Interviewer: How does a small protein grip a surface that is part greasy helix and part exposed strand, with acidic side chains along the edge? That is the problem at this site on the Nicotiana F-box/LRR-repeat protein 20-like.

The target sequence is: MDDDALTKVALTCPNMEILDVSSCLSLTEAGIASILEVCNQIRNLQFEKCPLIKHIGEGSELPNVEVVSAVGSVINDEGLAVIGSRCSRLLKLNLDFCERVTTDGIQAMVKTCRSLRGIQLKKCLQVSINSLNSLLLSRGVKWTS

The starting 81-residue minibinder is: QPPLDPDVPLQLLLDEDNRLFIAANGRIRSVRLNPDEDQRYRFRIDDDSEVVVIVRNGRLRIRLRFDDGDIVTLEMPLRPQ

Folding the sequences together gives this model.
């Protein structure tokens, strides 16, 4: 499964509300970006263990996305910033096992993404939960680690 | 919506009458979906890949299993009857 194949599926189902790509080893950030520009009804986007996706791609606002799960992916702080800026109604973010995100990246994203209500950070090896506690509490963001 | 091309690895099309077309490996197959019923279909594309189609509570869920083990799940509402 590569970007071109998945993009062709997405073009024929533009009203999809949930997209879950799990362990799609050849899917890149370009493929995700293309899908997000066509499928503007997506509310739940999940890409578990996608080794080539650091970033969901720059682009227009994604006003319907409420849940993003990047469990075990290679998403980094730049990728977090893009999620926070594009997903203005994001409620839940799952970053379990995302080893490339840092405390600074989470802080910056939470400050930008005012809608966020919950975040999962299990085994984020570069994230200090102690450094995040006051920000998350003051913002009313529930968290697990 | 682009026209179906059976020569691509996999293409899906849901028409305005809730008929889902599945084009793959030189074949086009279809099934009529009813938002008021629970339905489940399994379409084998080849030895190692399949499409599972599930209708429940007026929503269509499509699970695509590819020959490399990749799994993609799509979900969308069906048009009301």
């Amino acid at each position: 499964m590569d970007d071109d194949a998945l993009t062709k599926v997405a073009l024929t189902c533009p009203n999809m509300e949930i997209l879950d790509v799990s362990s799609c080893l050849s899917l890149t950030e370009a493929g995700i970006a293309s899908i997000l520009e066509v499928c503007n009804q997506i509310r739940n986007l999940q890409f578990e263990k996608c080794p080539l996706i650091k970033h969901i791609g720059e682009g227009s606002e994604l006003p319907n996305v409420e849940v993003v799960s990047a469990v075990g992916s290679v998403i980094n702080d730049e990728g977090l910033a893009v999620i926070g800026s594009r997903c203005s109604r994001l409620l839940k973010l799952n970053l379990d096992f995302c080893e490339r995100v840092t405390t600074d990246g989470i802080q910056a994203m939470v400050k930008t993404c005012r809608s966020l209500r919950g975040i999962q950070l299990k085994k984020c090896l570069q994230v200090s939960i102690n450094s995040l506690n006051s920000l998350l509490l003051s913002r009313g963001v529930k968290w697990t680690s | 919506q682009p026209p179906l091309d059976p020569d691509v690895p996999l293409q899906l099309l849901l028409d305005e009458d809730n008929r889902l077309f599945i084009a793959a490996n030189g074949r086009i197959r279809s099934v009529r979906l009813n938002p008021d019923e629970d339905q489940r279909y399994r379409f084998r594309i080849d030895d190692d890949s399949e499409v599972v189609v599930i209708v429940r509570n007026g929503r269509l869920r499509i699970r695509l299993r590819f020959d490399d083990g990749d799994i993609v799940t799509l979900e969308m509402p069906l048009r009301p009857q």

Designer: The structures and binding changes all come from a computational model, and none is measured. At the start, the binder's seventh strand pairs backbone to backbone with target E17, I18 and D20. Binder V72, L74 and M76 cover target L6, V21, M16 and C13. From the sixth strand, L64 meets target V9, F66 meets target M1, and R59 forms a salt bridge with target E17. The binder's first strand lies against target T12.

Interviewer: How does L10F stack up against the starting design?

Designer: Roughly level in predicted binding. Binder L10, in a loop, only grazes target V9, while phenylalanine rests against it. The extra nonpolar contact seems to add little, so the start remains the working design.

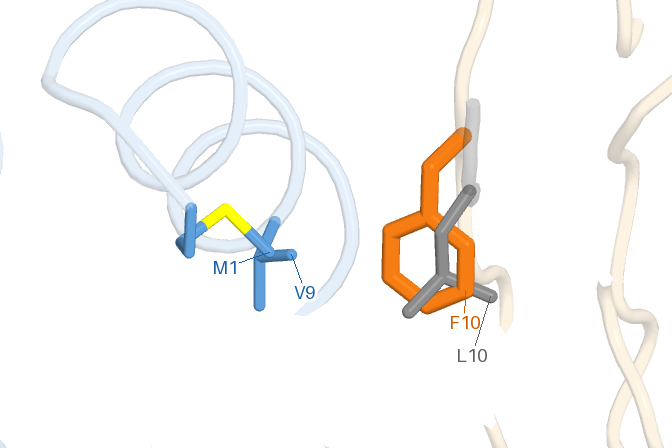
L10F near target M1 and V9, with the old side chain gray, the new one orange and target residues blue. Only one of the repeated predictions is pictured each time, with dashes for its possible hydrogen bonds; a bond that most other predictions lack is treated as absent in the text.

Interviewer: Summarise the consequence of I71R.

Designer: Essentially unaltered binding, as modelled. On the binder's seventh strand, either residue merely brushes target D20, V21, S22 and C24. Arginine could in principle pair with that aspartate, but no salt bridge appears, and it isn't kept.

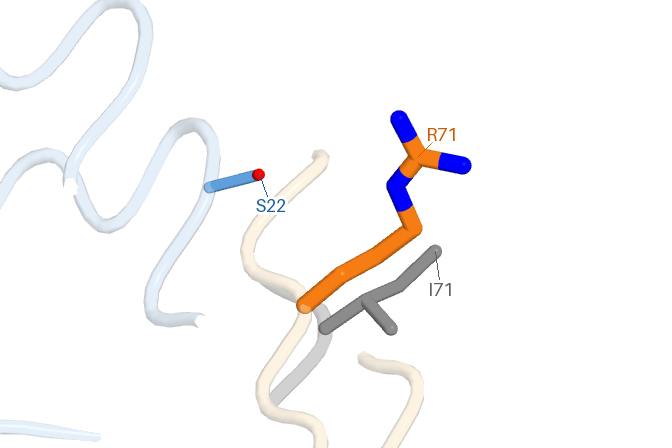
I71R beside target S22.

Interviewer: Is P2Y likely to hurt the interaction?

Designer: No, it is predicted to stay about the same. Proline near the binder's N-terminus sits against target T12, whereas tyrosine finds no lasting contact. Elsewhere, binder D70 gains a hydrogen bond to the target's M1 backbone. The proline contact looks dispensable, but the working design stays unchanged.

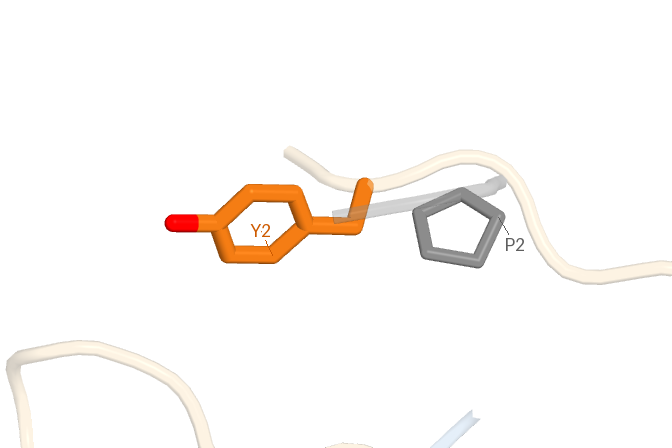
P2Y, with the old binder laid onto the new pose and no target residue close enough to draw.

Interviewer: What does L12V do to affinity?

Designer: It raises predicted affinity greatly. This first-strand position keeps its backbone hydrogen bond to target T12, while binder V8 now meets target K8 and binder L13 meets target T12. Valine branches close to the backbone and favors strands, so it may seat this whole segment better against the helix. This candidate becomes the working design.

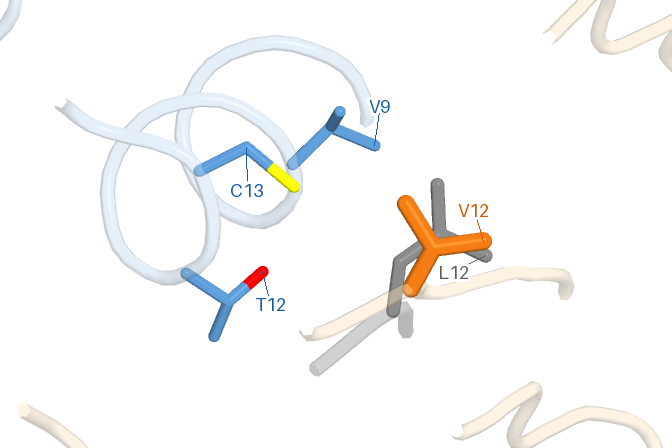
L12V with target V9, T12 and C13.

Interviewer: If I71R were made on this background, would binding suffer?

Designer: Yes, this time the model expects it to. Both side chains still only skim target D20, V21, S22 and C24, so the contacts don't explain the drop. A substitution tolerated in one background can cost something in another. Isoleucine stays.

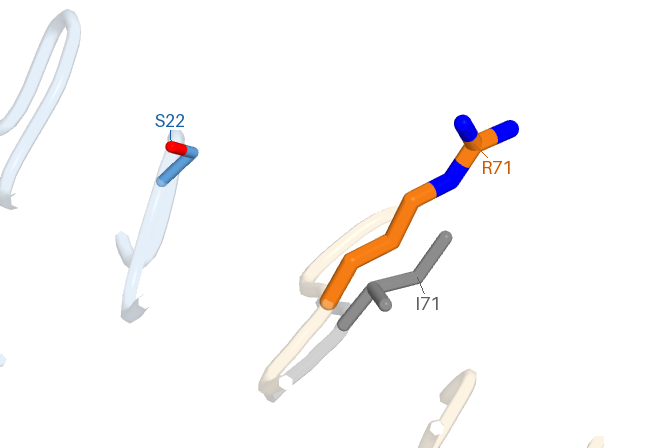
I71R on the L12V background, beside target S22.

Interviewer: How does F66L compare with the working design?

Designer: It falls behind in predicted binding. Leucine on the sixth strand still touches target M1, but binder L74 loses its contact with target C13. A broad aromatic face suits methionine's flexible, sulfur-containing side chain, and the smaller leucine may support the surrounding packing less well. F66 is retained.

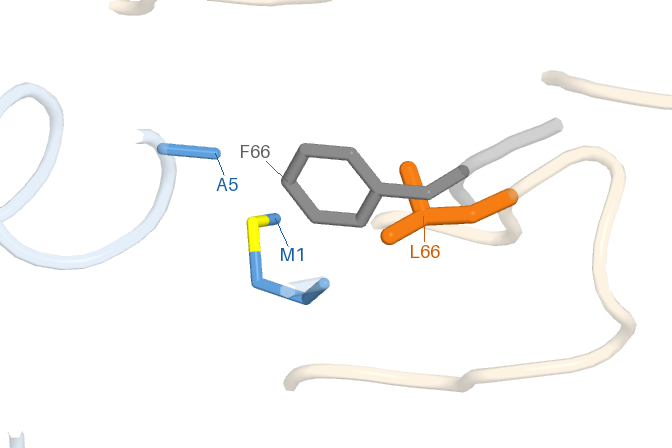
F66L with target M1 and A5.

Interviewer: Sum up the effect of R59F together with L64F.

Designer: Sharply reduced binding is predicted. Before, these sixth-strand residues supply the salt bridge to target E17 and nonpolar contact with target V9. Afterwards, the model can't place the binder reliably. Lost charge pairing or crowding by a ring could be responsible, but this candidate can't separate them. Both are dropped.

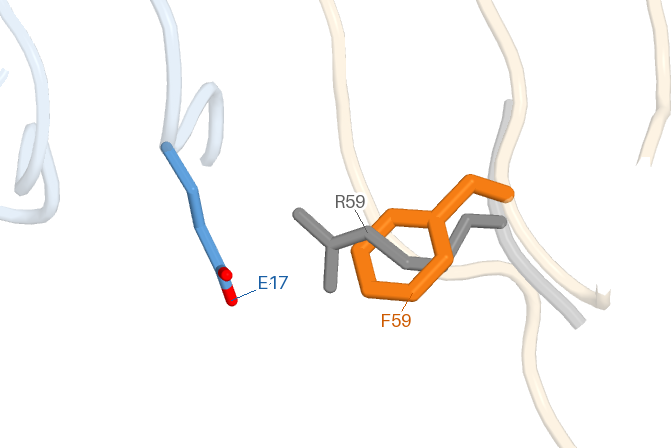
R59F, from the R59F and L64F pair, with target E17.

Interviewer: Are Q11E and L74I, made together, likely to hurt?

Designer: No, they are expected to help. On the first strand, binder position 11 shifts from target T12 to target K8, placing an acid near a lysine, while binder V8 lets go of that lysine. On the seventh, isoleucine keeps leucine's contacts with target C13 and M16 but not V9. Charge matching and isoleucine's liking for strands are both plausible reasons. The pair joins the working design.

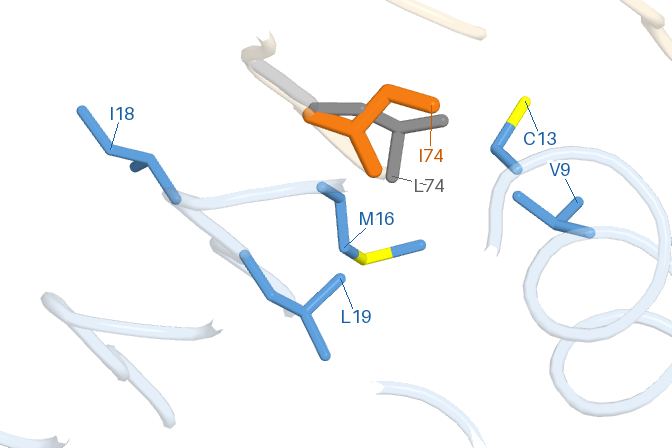
L74I, made with Q11E, among target V9, C13, M16, I18 and L19.

Interviewer: What do V8A and L60V together do to affinity?

Designer: They raise it, in the prediction. Neither the loop position 8 nor the sixth-strand position 60 holds the target steadily, before or after. Yet binder E11 now forms a salt bridge with target K8, while binder D70 loses its hydrogen bond to the target's M1 backbone. The benefit is presumably indirect, perhaps a small repositioning, and can't be assigned to either alone. Both are carried forward.

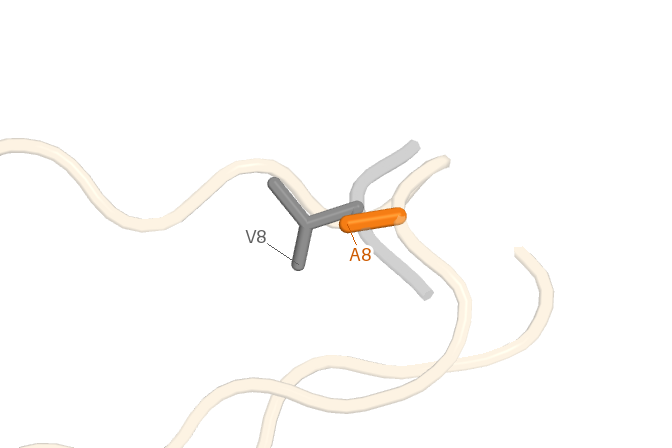
V8A, made with L60V, with no target residue close enough to draw.

Interviewer: If F66I were made, would binding suffer?

Designer: Yes, modelled binding weakens. Isoleucine still reaches target M1, and binder D70 regains its bond to that residue's backbone. However, binder D68 loses its own bond there, and binder I74 slips off target V9. As with leucine, a smaller aliphatic group seems a poor replacement for the ring, so phenylalanine stays.

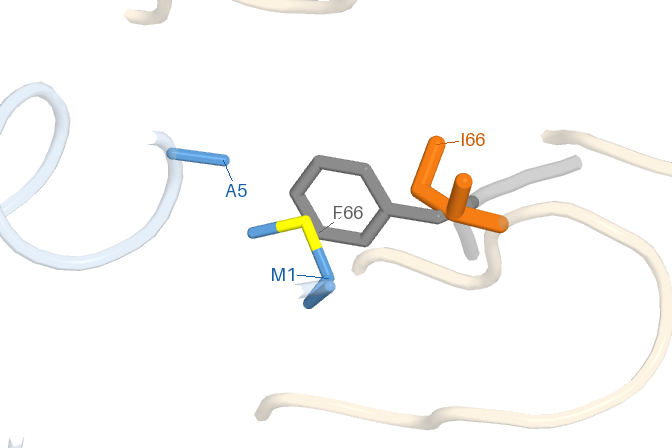
F66I with target M1 and A5.

Interviewer: How does P2A with I74L stack up against the working design?

Designer: About even in predicted binding. Binder A2 gives up proline's contact with target T12 but stays against target L11, adding a backbone hydrogen bond to it. Leucine at 74 covers target V9, C13 and M16, just as isoleucine does here. Binder Q1 engages target T12 and binder D70 bonds to target M1, but binder E11 loses its salt bridge and binder L13 leaves target T12. The gains and losses may cancel, and neither substitution is adopted.

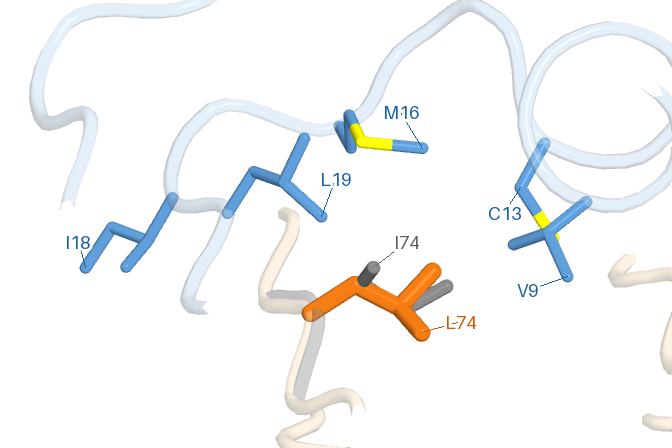
I74L, made with P2A, among target V9, C13, M16, I18 and L19.

Interviewer: Summarise the consequence of V72Y with E75R.

Designer: A steep loss of predicted binding. Both sit on the pairing strand, where binder V72 nestles among target M1, L6 and V21, and binder E75 makes backbone bonds to target E17 and I18. With the substitutions, no dependable bound arrangement emerges. Tyrosine may be too large for valine's niche, though arginine could share the blame. The pair is discarded.

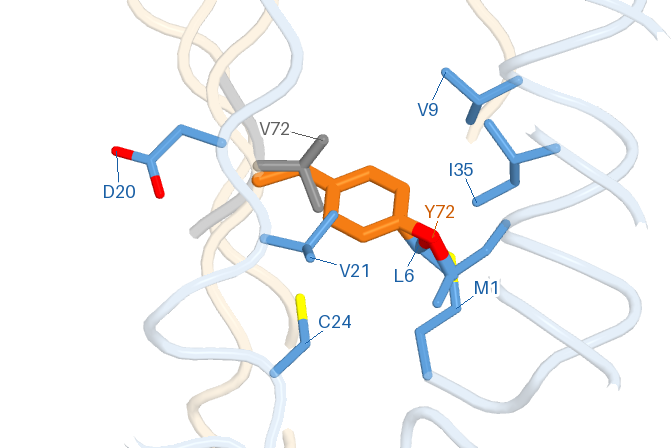
V72Y, made with E75R, among target M1, L6, V9, D20, V21, C24 and I35.

Interviewer: Is E75Q likely to hurt?

Designer: No, it should help, according to the model. Glutamine keeps the same backbone bonds to target E17 and I18 and the same packing against I18, so the contacts alone don't explain it. One inference is that a neutral side chain of similar size eases repulsion near target E17 and D20. Q75 enters the working design.

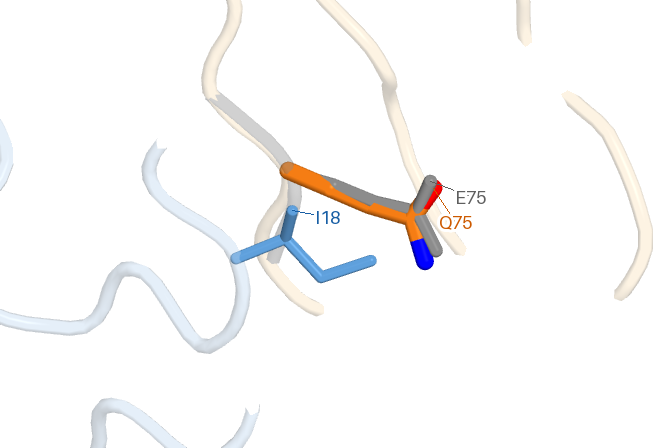
E75Q beside target I18.

Interviewer: What do R27E and D70E together do to affinity?

Designer: They lower predicted affinity. Binder position 27, on the third strand, has no stable target contact either way. On the seventh, binder D70 bonds to the target's M1 backbone and lies against target M1 and C24. Glutamate adds a bond to the target's L25 backbone but stops packing against M1, and binder V72 loses target V21. The longer side chain may disturb the fit, though R27E could also contribute. Neither is kept.

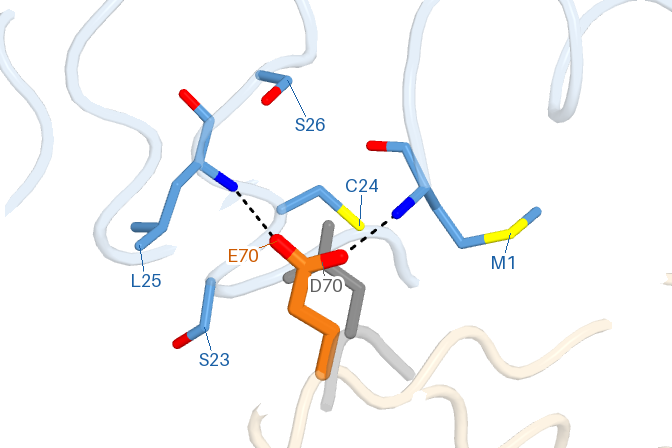
D70E, made with R27E, near target M1, S23, C24, L25 and S26.

Interviewer: If D70E were made alone, would binding suffer?

Designer: Yes, severely in the prediction. Glutamate again bonds to the backbone of target M1 and L25 and touches C24. Meanwhile binder L64 loses target V9, binder V72 loses target V21, and binder D68 loses its bond to target M1. One extra methylene apparently buys a hydrogen bond at the expense of the neighboring fit. Aspartate stays.

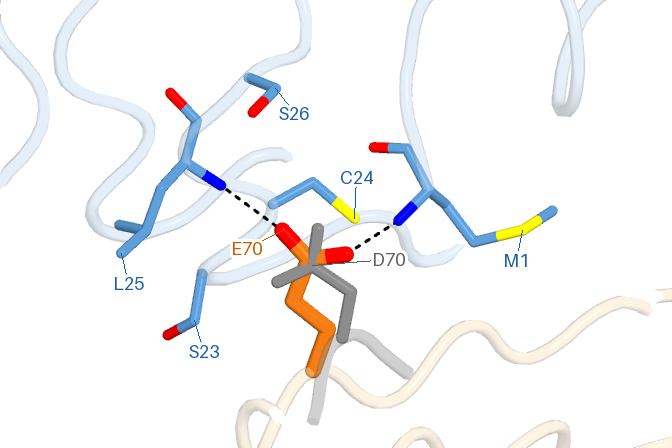
D70E alone, near target M1, S23, C24, L25 and S26.

Interviewer: How does L64F with D70E compare with the working design?

Designer: It trails in modelled binding. Phenylalanine at 64 loses leucine's contact with target V9. Binder E70 bonds to target M1 and L25 and rests against M1, S23 and C24. Binder L10 picks up target M1 and V9, and binder V12 picks up target C13, but binder L13, D68 and V72 lose their links to target T12, M1 and V21 respectively. The new packing may soften the cost of D70E without repaying it, so the working design stands.

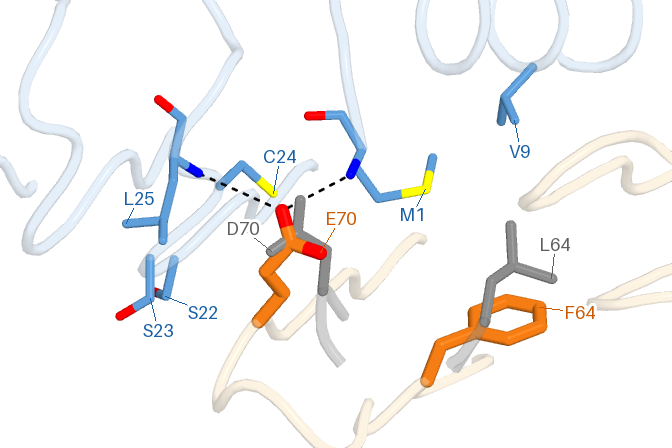
D70E and L64F with target M1, V9, S22, S23, C24 and L25.

Interviewer: Sum up the effect of D47P with D70E.

Designer: Reduced binding is expected. Binder position 47, in a loop, makes no sustained target contact as either residue. Here E70 reproduces aspartate's contacts with target M1 and C24. Binder P9 gains target A5, and binder L10 gains target M1 and V9, but binder L13, L64 and D68 lose their links to target T12, V9 and M1 respectively. Glutamate again seems to unsettle the wider interface, and both substitutions are set aside.

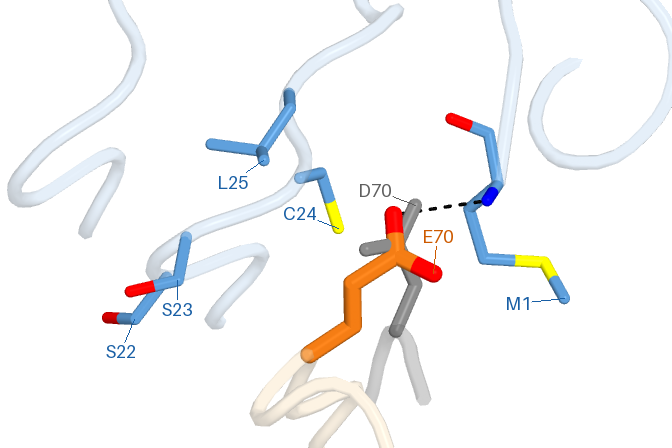
D70E, made with D47P, near target M1, S22, S23, C24 and L25.

Interviewer: Which design comes out best overall?

Designer: The one carrying V8A, Q11E, L12V, L60V, L74I and E75Q. Its predicted binding is far better than the start's, and its interface is modelled with confidence.

Its sequence is: QPPLDPDAPLEVLLDEDNRLFIAANGRIRSVRLNPDEDQRYRFRIDDDSEVVVIVRNGRVRIRLRFDDGDIVTIQMPLRPQ

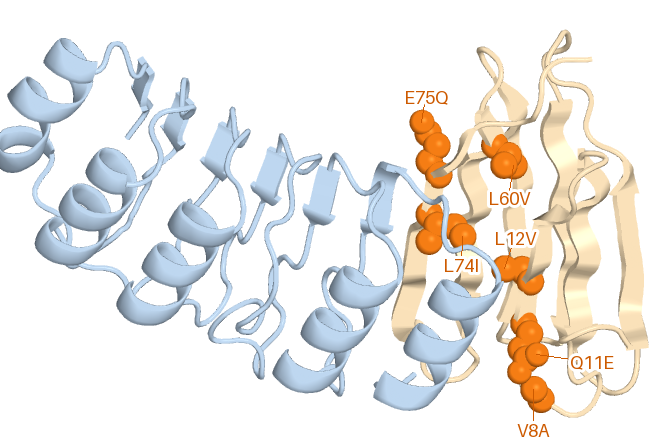
The final complex, with the target pale blue, the binder pale orange and side chains that differ from the start as orange spheres.

Interviewer: What does this target want from a binder?

Designer: The predictions favor a strand that pairs with target E17, I18 and D20 through binder positions 73 and 75, with neutral glutamine preferred to glutamate at 75. They favor modest nonpolar side chains alongside it: binder V72 against target M1, L6 and V21, isoleucine or perhaps leucine at 74 against target V9, C13 and M16, M76 against target C13, and L64 against target V9.

Around target M1, they favor aromatic F66 and the short aspartates D68 and D70. Near target T12, valine at binder position 12 gives a large predicted gain, with binder L13 packing beside it. Binder R59 keeps its salt bridge to target E17, though its worth is never tested alone.

They disfavor smaller aliphatic residues at 66, glutamate at 70 and, depending on background, arginine at 71. The bulky pairs R59F with L64F and V72Y with E75R are also best avoided. In these models, an added contact is worth little if it loosens the packing around it.